# Mutating a minibinder against a Bacillaceae heavy-metal-associated domain-containing protein

Target sequence: MNQMVTFDVKGMHCPDCPTKIEKVILRTDGVNQIKINLENENGYVMYNKNSLDIKDIIEKISKMGFKVQNIQSNYEVKI

Starting binder: SMLARRYERIARRFEKAQRQFKKASGKRARALRTALFDLLFLLFMTIRKMAKDPNLRAQARRFHQQAQRYADWIVRNVN

In silico complex, binder last:
């Protein structure tokens, strides 16, 4: 089952940072798409939650030196 | 409001891409898949901005329900 998770990304200090994150995460089995916005300091990942835990994706981004915050799934947005 | 009109423009683009995806195959289907994910992200980001304004919360709630139905459709129909 595919799920969209959105998040903020802090620590991107170069124009290539979004591309670097996207390449690393897109290689991960179970990731369907990732987009990182440099200017807005946010992004999303669409992934298969049966194959992959969101914690693993977040850990990979963190190990690259970026801080991930405000992680939200499309099923848990409270208004 | 400006945010509500933005949501509605993005939702119309989503529904157009949805109709096109049902008829598409190969490279076109993959491009439409990417567009559907990007548009869904923009819908949720717009809803979150609306939810910050007390005057828009009821409308944001209704839009969230609609965006959730779009997400559910993606899960059933888009790999």
């Amino acid at each position: 089952m595919n799920q969209m998770v959105t998040f903020d990304v802090k620590g991107m200090h170069c124009p290539d940072c979004p591309t670097k994150i996207e390449k690393v995460i897109l290689r991960t089995d179970g990731v369907n798409q990732i987009k990182i916005n440099l200017e807005n300091e946010n992004g999303y990942v669409m992934y298969n939650k049966n194959s992959l835990d969101i914690k693993d994706i977040i850990e990979k981004i963190s190990k690259m030196g970026f801080k991930v915050q405000n992680i939200q799934s499309n099923y848990e947005v409270k208004i | 409001s400006m945010l509500a009109r933005r949501y509605e423009r993005i939702a119309r683009r989503f529904e157009k891409a949805q109709r096109q995806f049902k008829k598409a195959s190969g490279k076109r289907a993959r491009a439409l898949r990417t567009a559907l994910f990007d548009l869904l992200f923009l819908l949720f980001m717009t809803i979150r901005k609306m939810a910050k304004d007390p005057n828009l919360r009821a409308q944001a709630r209704r839009f969230h329900q609609q965006a959730q139905r779009y997400a559910d459709w993606i899960v059933r129909n888009v790999n």

None of these binders has been made or assayed; every structure and binding effect is a prediction.

## Helix 2 and the target's strands

The first design puts D38Q into the binder's helix 2, and predicted affinity falls sharply. In the starting binder, D38 forms a salt bridge with target K35 and hydrogen bonds to target Q33 and Y44. Glutamine is longer and uncharged, so it probably fits this polar cluster poorly, though the variant cannot be placed reliably enough to tell. The starting binder remains the incumbent, the best design so far and the base for the next mutation.

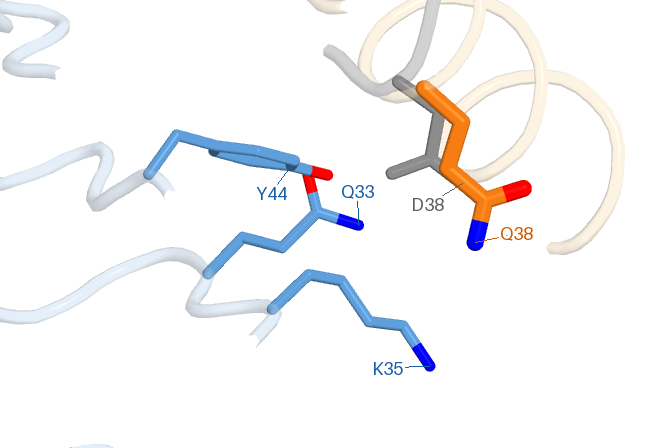
Binder mutation D38Q, with the old side chain in gray, the new one in orange, and target Q33, K35 and Y44 in blue. Here and below, any dashes link polar atoms that lie close in one sampled model; some don't hold up in repeat predictions, and the text doesn't count them.

F37G and F44S come together in helix 2. Predicted affinity falls steeply, and no dependable binding mode emerges. In the incumbent, F37 rests against target Q33, Y44 and M46, while F44 meets target N74. Removing both rings strips away much nonpolar surface, and glycine may also loosen the helix, but the two effects cannot be separated here.

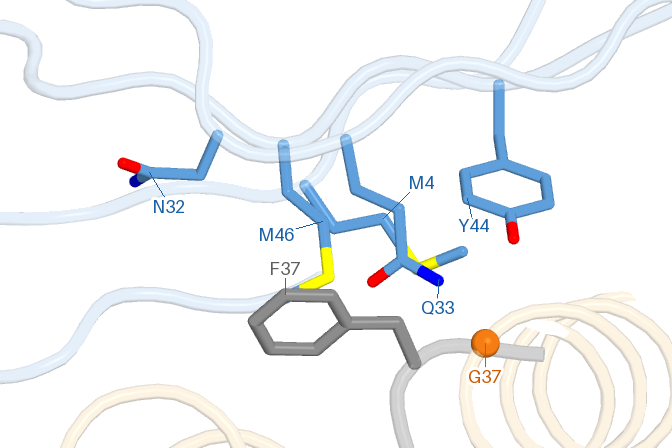
Binder mutation F37G with target Q33, Y44 and M46.

With F41L, in the same helix, predicted affinity falls far below the incumbent's. Binder F41 spreads across target M4, T6, G43 and Y44. Leucine is also hydrophobic but likely cannot cover that stretch of strands as a flat ring does; its own contacts are uncertain.

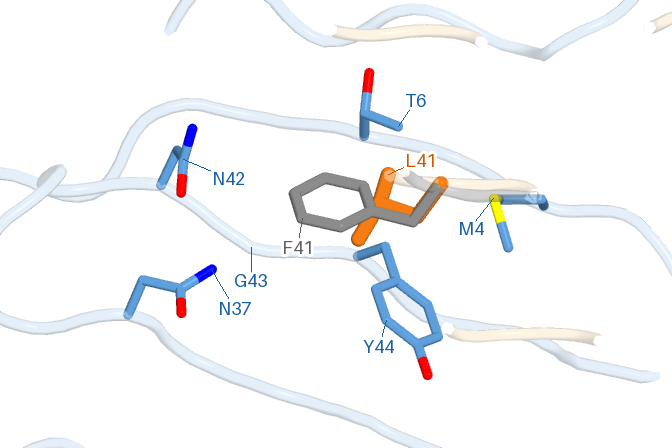
The F41L variant laid onto the earlier design's pose, with target M4, T6, G43 and Y44.

F37Q, tried alone, brings a large fall in predicted affinity and leaves the binder's placement in doubt. A polar amide replaces the ring that lies against target Q33, Y44 and M46. With binder F44 intact this time, the result suggests that nonpolar packing at position 37 matters in its own right.

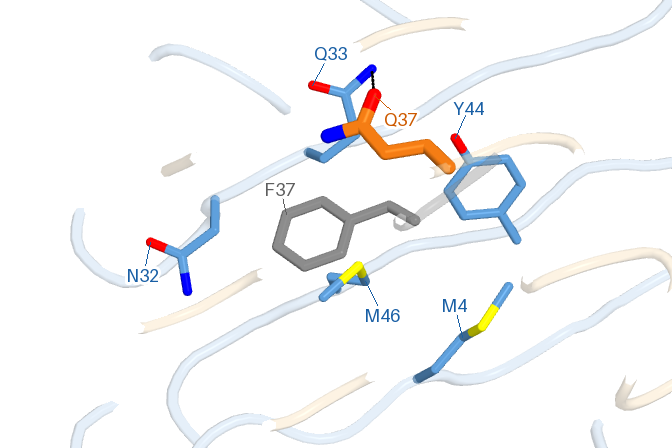
Binder mutation F37Q near target Q33, Y44 and M46.

Farther along helix 2, the next design carries M45F. Predicted affinity falls. Binder M45 sits against target T6, whereas the phenylalanine only grazes target N42, and a new contact between binder F44 and target V77 does not compensate. Flexible methionine may settle where a rigid ring cannot.

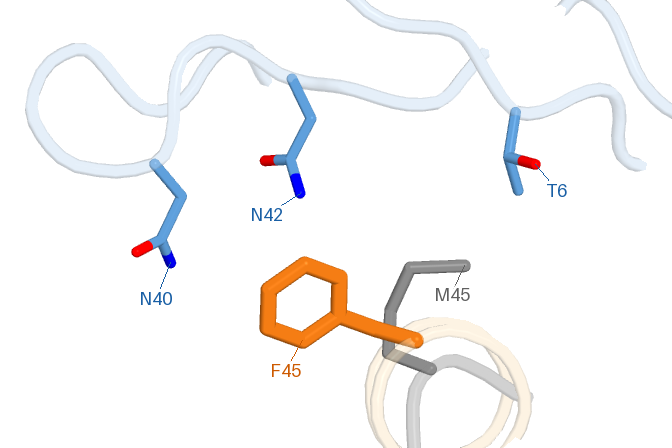
Binder mutation M45F beside target T6, N40 and N42.

When T34N and D38W are combined in helix 2, predicted affinity falls a long way. The incumbent's T34 touches and hydrogen bonds to target Q33, next to the bonds D38 makes with target Q33, K35 and Y44. The variant yields no trustworthy complex. A bulky indole could disrupt this polar patch, but neither mutation is isolated.

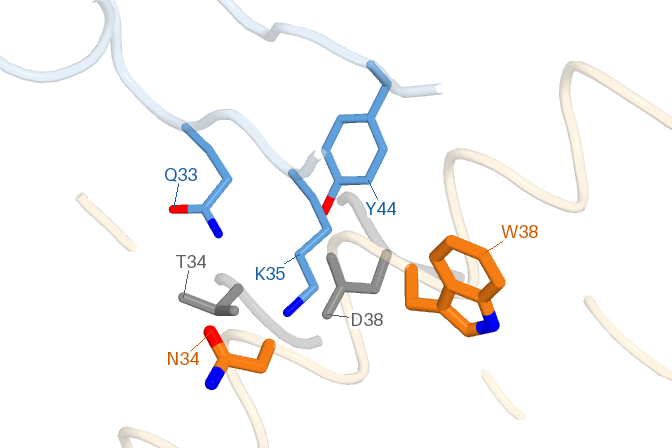
Binder mutations D38W and T34N with target Q33, K35 and Y44.

D38E lengthens the acidic side chain by one carbon, and predicted affinity falls. E38 keeps the salt bridge to target K35 but gives up the hydrogen bonds to target Q33 and Y44. Elsewhere, binder R33 replaces T34 in bonding to target Q33, binder H64 bonds to the backbone of target N74, and binder V75 reaches target N2. Glutamate fares better than the similarly sized glutamine, which suggests that the charge helps, while aspartate's shorter reach suits the hydrogen bonds.

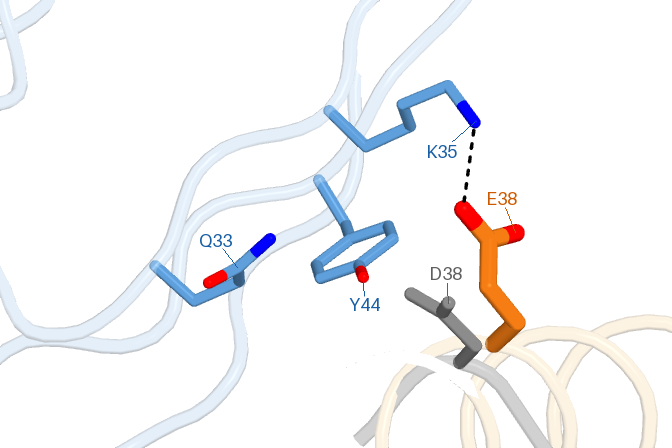
Binder mutation D38E beside target Q33, K35 and Y44.

Next is L40G, also in helix 2. The fall in predicted affinity is large, and the binder has no well-defined position on the target. Binder L40 leans on target M4; glycine has no side chain to do so and favors helices poorly. Either effect could be responsible.

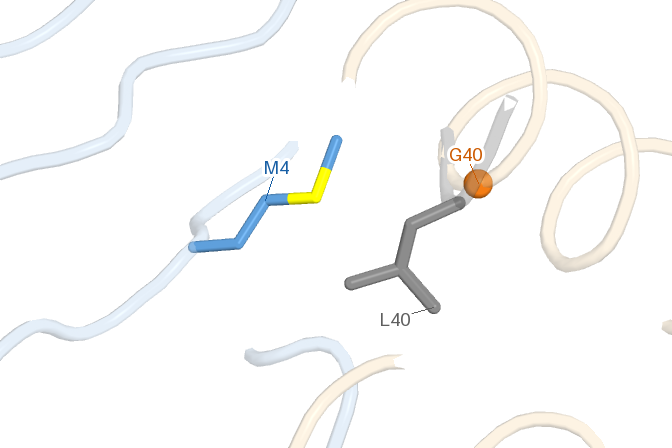
Binder mutation L40G and target M4.

## Helix 3 and the neighboring aromatics of helix 2

A60W, made in helix 3 of the still unchanged starting binder, causes predicted affinity to fall. Binder A60 touches target I79, whereas tryptophan lies against target V77, and binder A51 and H64 both lose contact with I79. Helix 2 contacts change too: binder R33 bonds to target Q33 and the N32 backbone, T34 loses its hydrogen bond, and D38 presses against target K35. The large ring may crowd the target's C-terminal tail out of place.

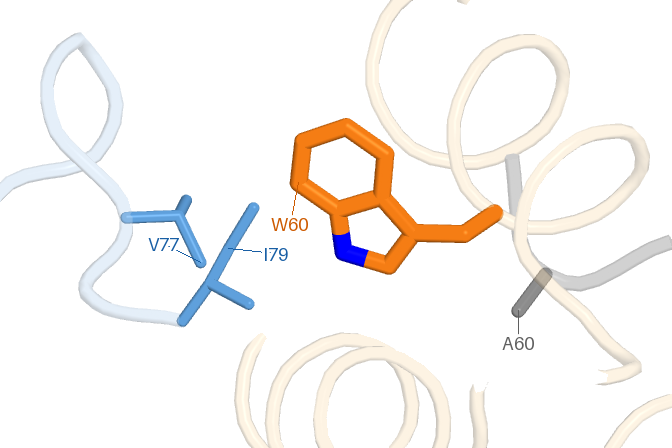
Binder mutation A60W with target V77 and I79.

A71H changes another alanine of helix 3, and predicted affinity rises. Where alanine only brushes target N74, histidine fits against target Q3 and Y75 and hydrogen bonds to the backbone of target M4. Binder H64 gains a bond to the backbone of target N74, while binder T34 loses its bond to target Q33. The imidazole seems to fill unused space while offering a polar partner to the strand's backbone. This design becomes the incumbent.

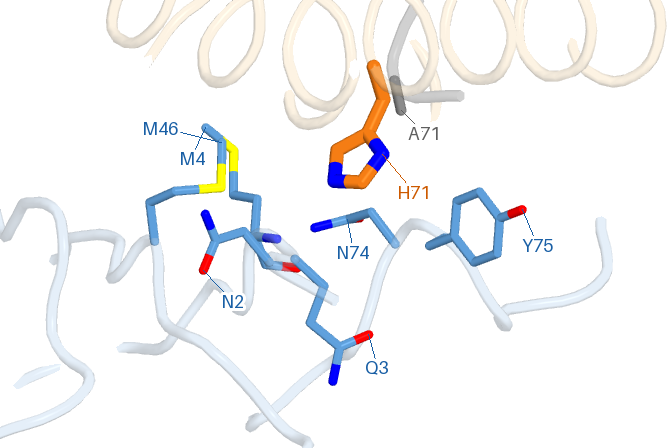
Binder mutation A71H among target Q3, M4, N74 and Y75.

On that background, F41V in helix 2 makes predicted affinity fall sharply. Valine still meets target M4, T6 and Y44 but misses N42 and G43, which the incumbent's ring reaches. Binder M45 also loses target T6, and binder H71 loses target Q3. Added packing of binder D38 on target K35 and binder D72 on target Y75 does not make up for this. Taken with F41L, the result points to a need for a broad aromatic surface.

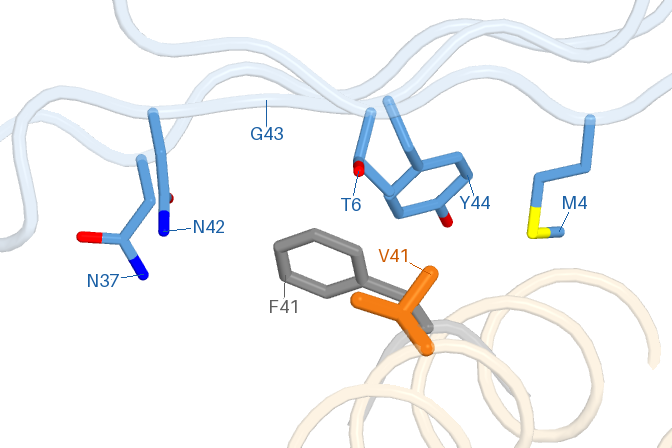
Binder mutation F41V with target M4, T6, N42, G43 and Y44.

The next design pairs F44Y in helix 2 with Q68N in helix 3. Predicted affinity rises. Binder Y44 keeps the phenylalanine's contacts with target M4 and N74. Binder Q68 only skims target N74 and Y75, but the shorter N68 nestles against Y75 and hydrogen bonds to its backbone. Binder D72 and V75 pick up target Y75 and N2, respectively, while binder F41 and A51 let go of target G43 and I79. The new backbone bond is a plausible contributor, although neither mutation is tried alone. Both carry forward with H71.

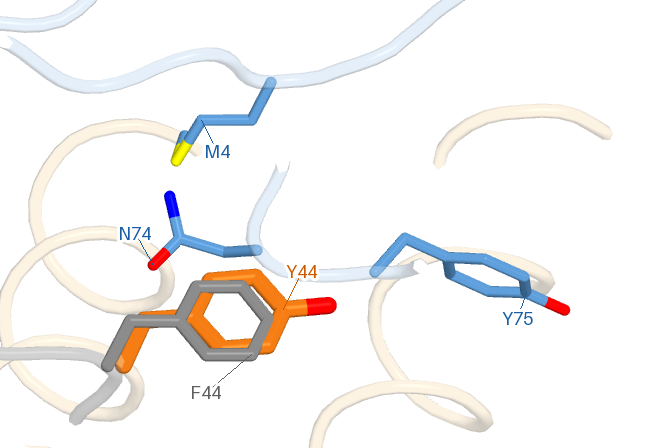
Binder mutation F44Y beside target M4, N74 and Y75.

With A60L in helix 3, predicted affinity falls. Leucine makes fuller contact with target I79 than the incumbent's alanine, but binder R61 loses its packing on that residue. Binder F41 regains target G43 and binder H71 bonds to the backbone of target M4, without offsetting the cost. As with tryptophan, bulk at position 60 appears to interfere with its neighbors' hold on the tail, and alanine stays.

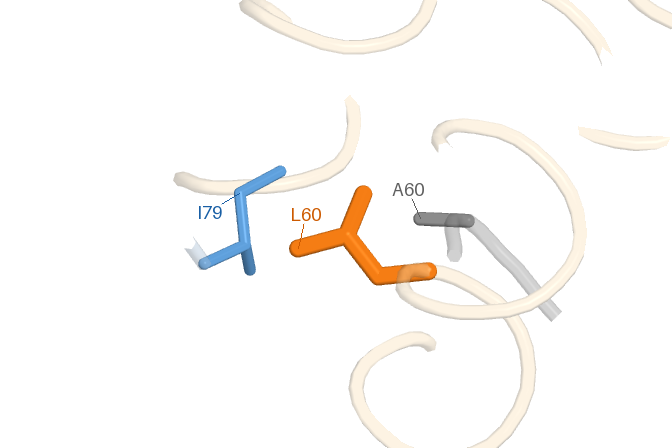
Binder mutation A60L and target I79.

## The ends of the interface and its helix 2 center

N79L alters the binder's last residue, in a loop, and predicted affinity rises. Asparagine makes only glancing contact with target N32; leucine lies against both target N2 and N32. Binder H71 gains target M46, while binder V75 gives up target N2. A nonpolar side chain may cover this edge more effectively, even though its partners are polar. L79 joins the incumbent.

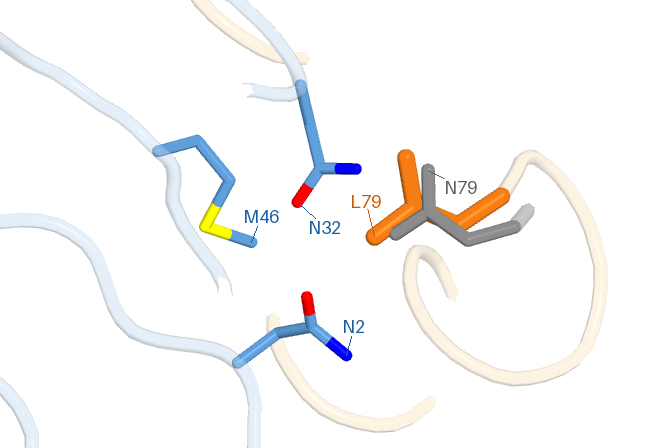
Binder mutation N79L with target N2, N32 and M46.

Back in helix 2, D38P produces a fall in predicted affinity. The salt bridge to target K35 and the hydrogen bond to target Y44 disappear, and proline hardly reaches that tyrosine, although binder H71 gains target Q3. Lost polar bonds and helix strain are likely causes. The contacts do not explain why the fall is milder than for D38Q, which is made on a different incumbent.

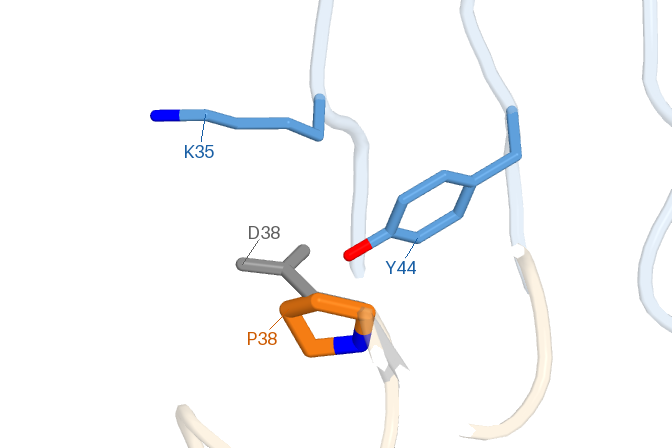
Binder mutation D38P beside target K35 and Y44.

F37W and Y44H exchange two rings on helix 2. Predicted affinity falls heavily. W37 keeps the same partners, target Q33, Y44 and M46, while H44 holds target N74 but loses M4. Binder R33 and N68 lose their bonds to the backbones of target N32 and Y75, and binder D72 stops packing against Y75. Binder F41, R48 and H71 add contacts with target G43, T6 and N74, respectively. The interface may shift at the expense of its backbone bonds, but either mutation could be the cause.

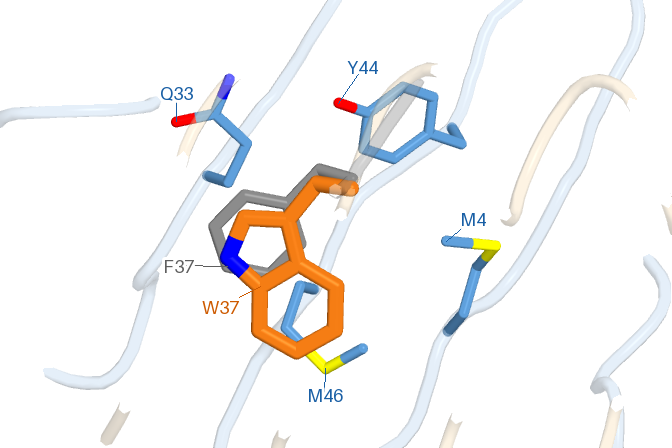
Binder mutation F37W with target M4, Q33, Y44 and M46.

R57K, in helix 3, leaves predicted affinity about level. Lysine lies against target I79 as arginine does, and binder A51 also comes into contact with it. Either long, positively charged side chain seems adequate, and the incumbent keeps R57.

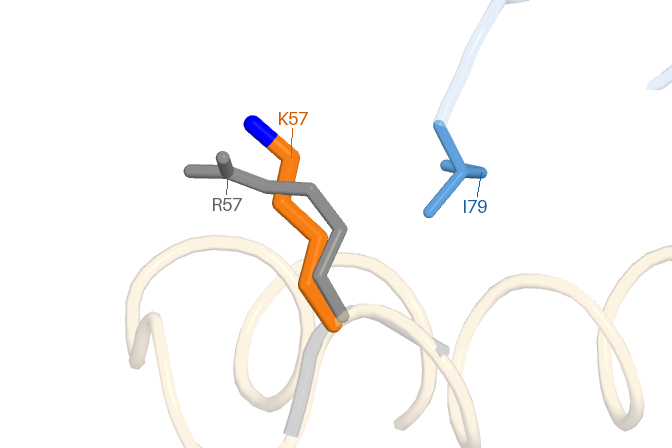
Binder mutation R57K and target I79.

With L79V at the binder's C-terminus, predicted affinity is essentially unchanged. Valine keeps target N32 but loses target N2, while binder A51 gains target I79 at the other end of the interface. A smaller nonpolar residue apparently suffices here. The incumbent retains leucine.

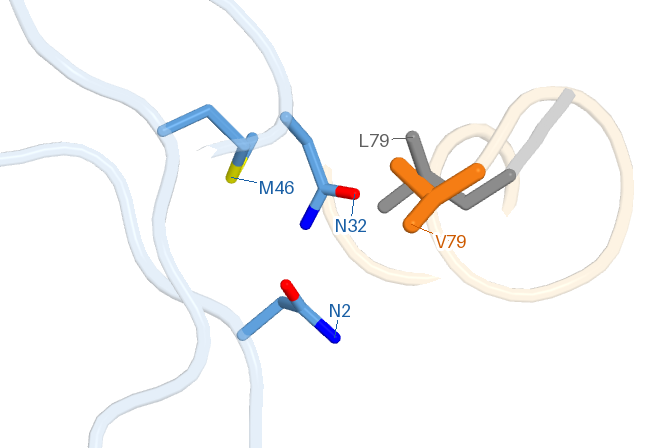
Binder mutation L79V near target N2, N32 and M46.

## The whole interface

The best design carries F44Y, Q68N, A71H and N79L. Its complex is confidently modelled, and its predicted affinity is far above the starting binder's.

Final binder: SMLARRYERIARRFEKAQRQFKKASGKRARALRTALFDLLFLLYMTIRKMAKDPNLRAQARRFHQQANRYHDWIVRNVL

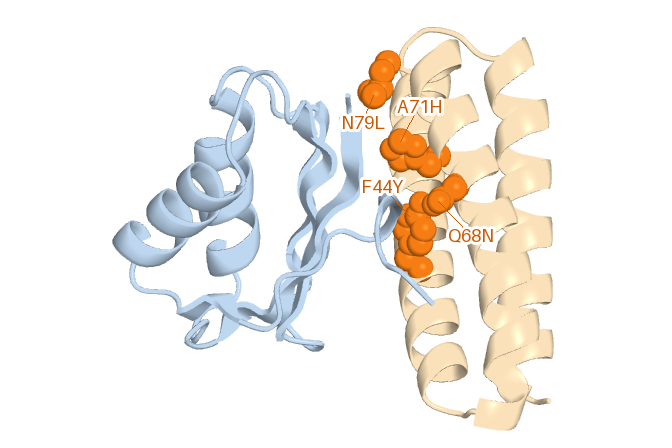
The final complex, with the target in pale blue, the binder in pale orange, and side chains that differ from the start as orange spheres.

The predictions favor a binder that lays a hydrophobic helix face across the target's strands. That means phenylalanine at 37 against target Q33, Y44 and M46, leucine at 40 against target M4, phenylalanine at 41 across target M4, T6 and Y44, and flexible methionine at 45 against target T6. Tyrosine or phenylalanine at binder position 44 spans target M4 and N74. Beside this face, aspartate is the preferred residue at 38, pairing with target K35 and hydrogen bonding to target Y44.

Around that center, the predictions favor polar side chains that both pack and reach the target's backbone: histidine at 71 and, as tried together with binder Y44, asparagine at 68. They also favor leucine or valine at binder position 79, a small residue at 60 that leaves room for target I79, and either arginine or lysine at 57. They argue against shrinking binder F37, L40 or F41, replacing D38, putting phenylalanine at 45, adding bulk at 60, or combining tryptophan at 37 with histidine at 44.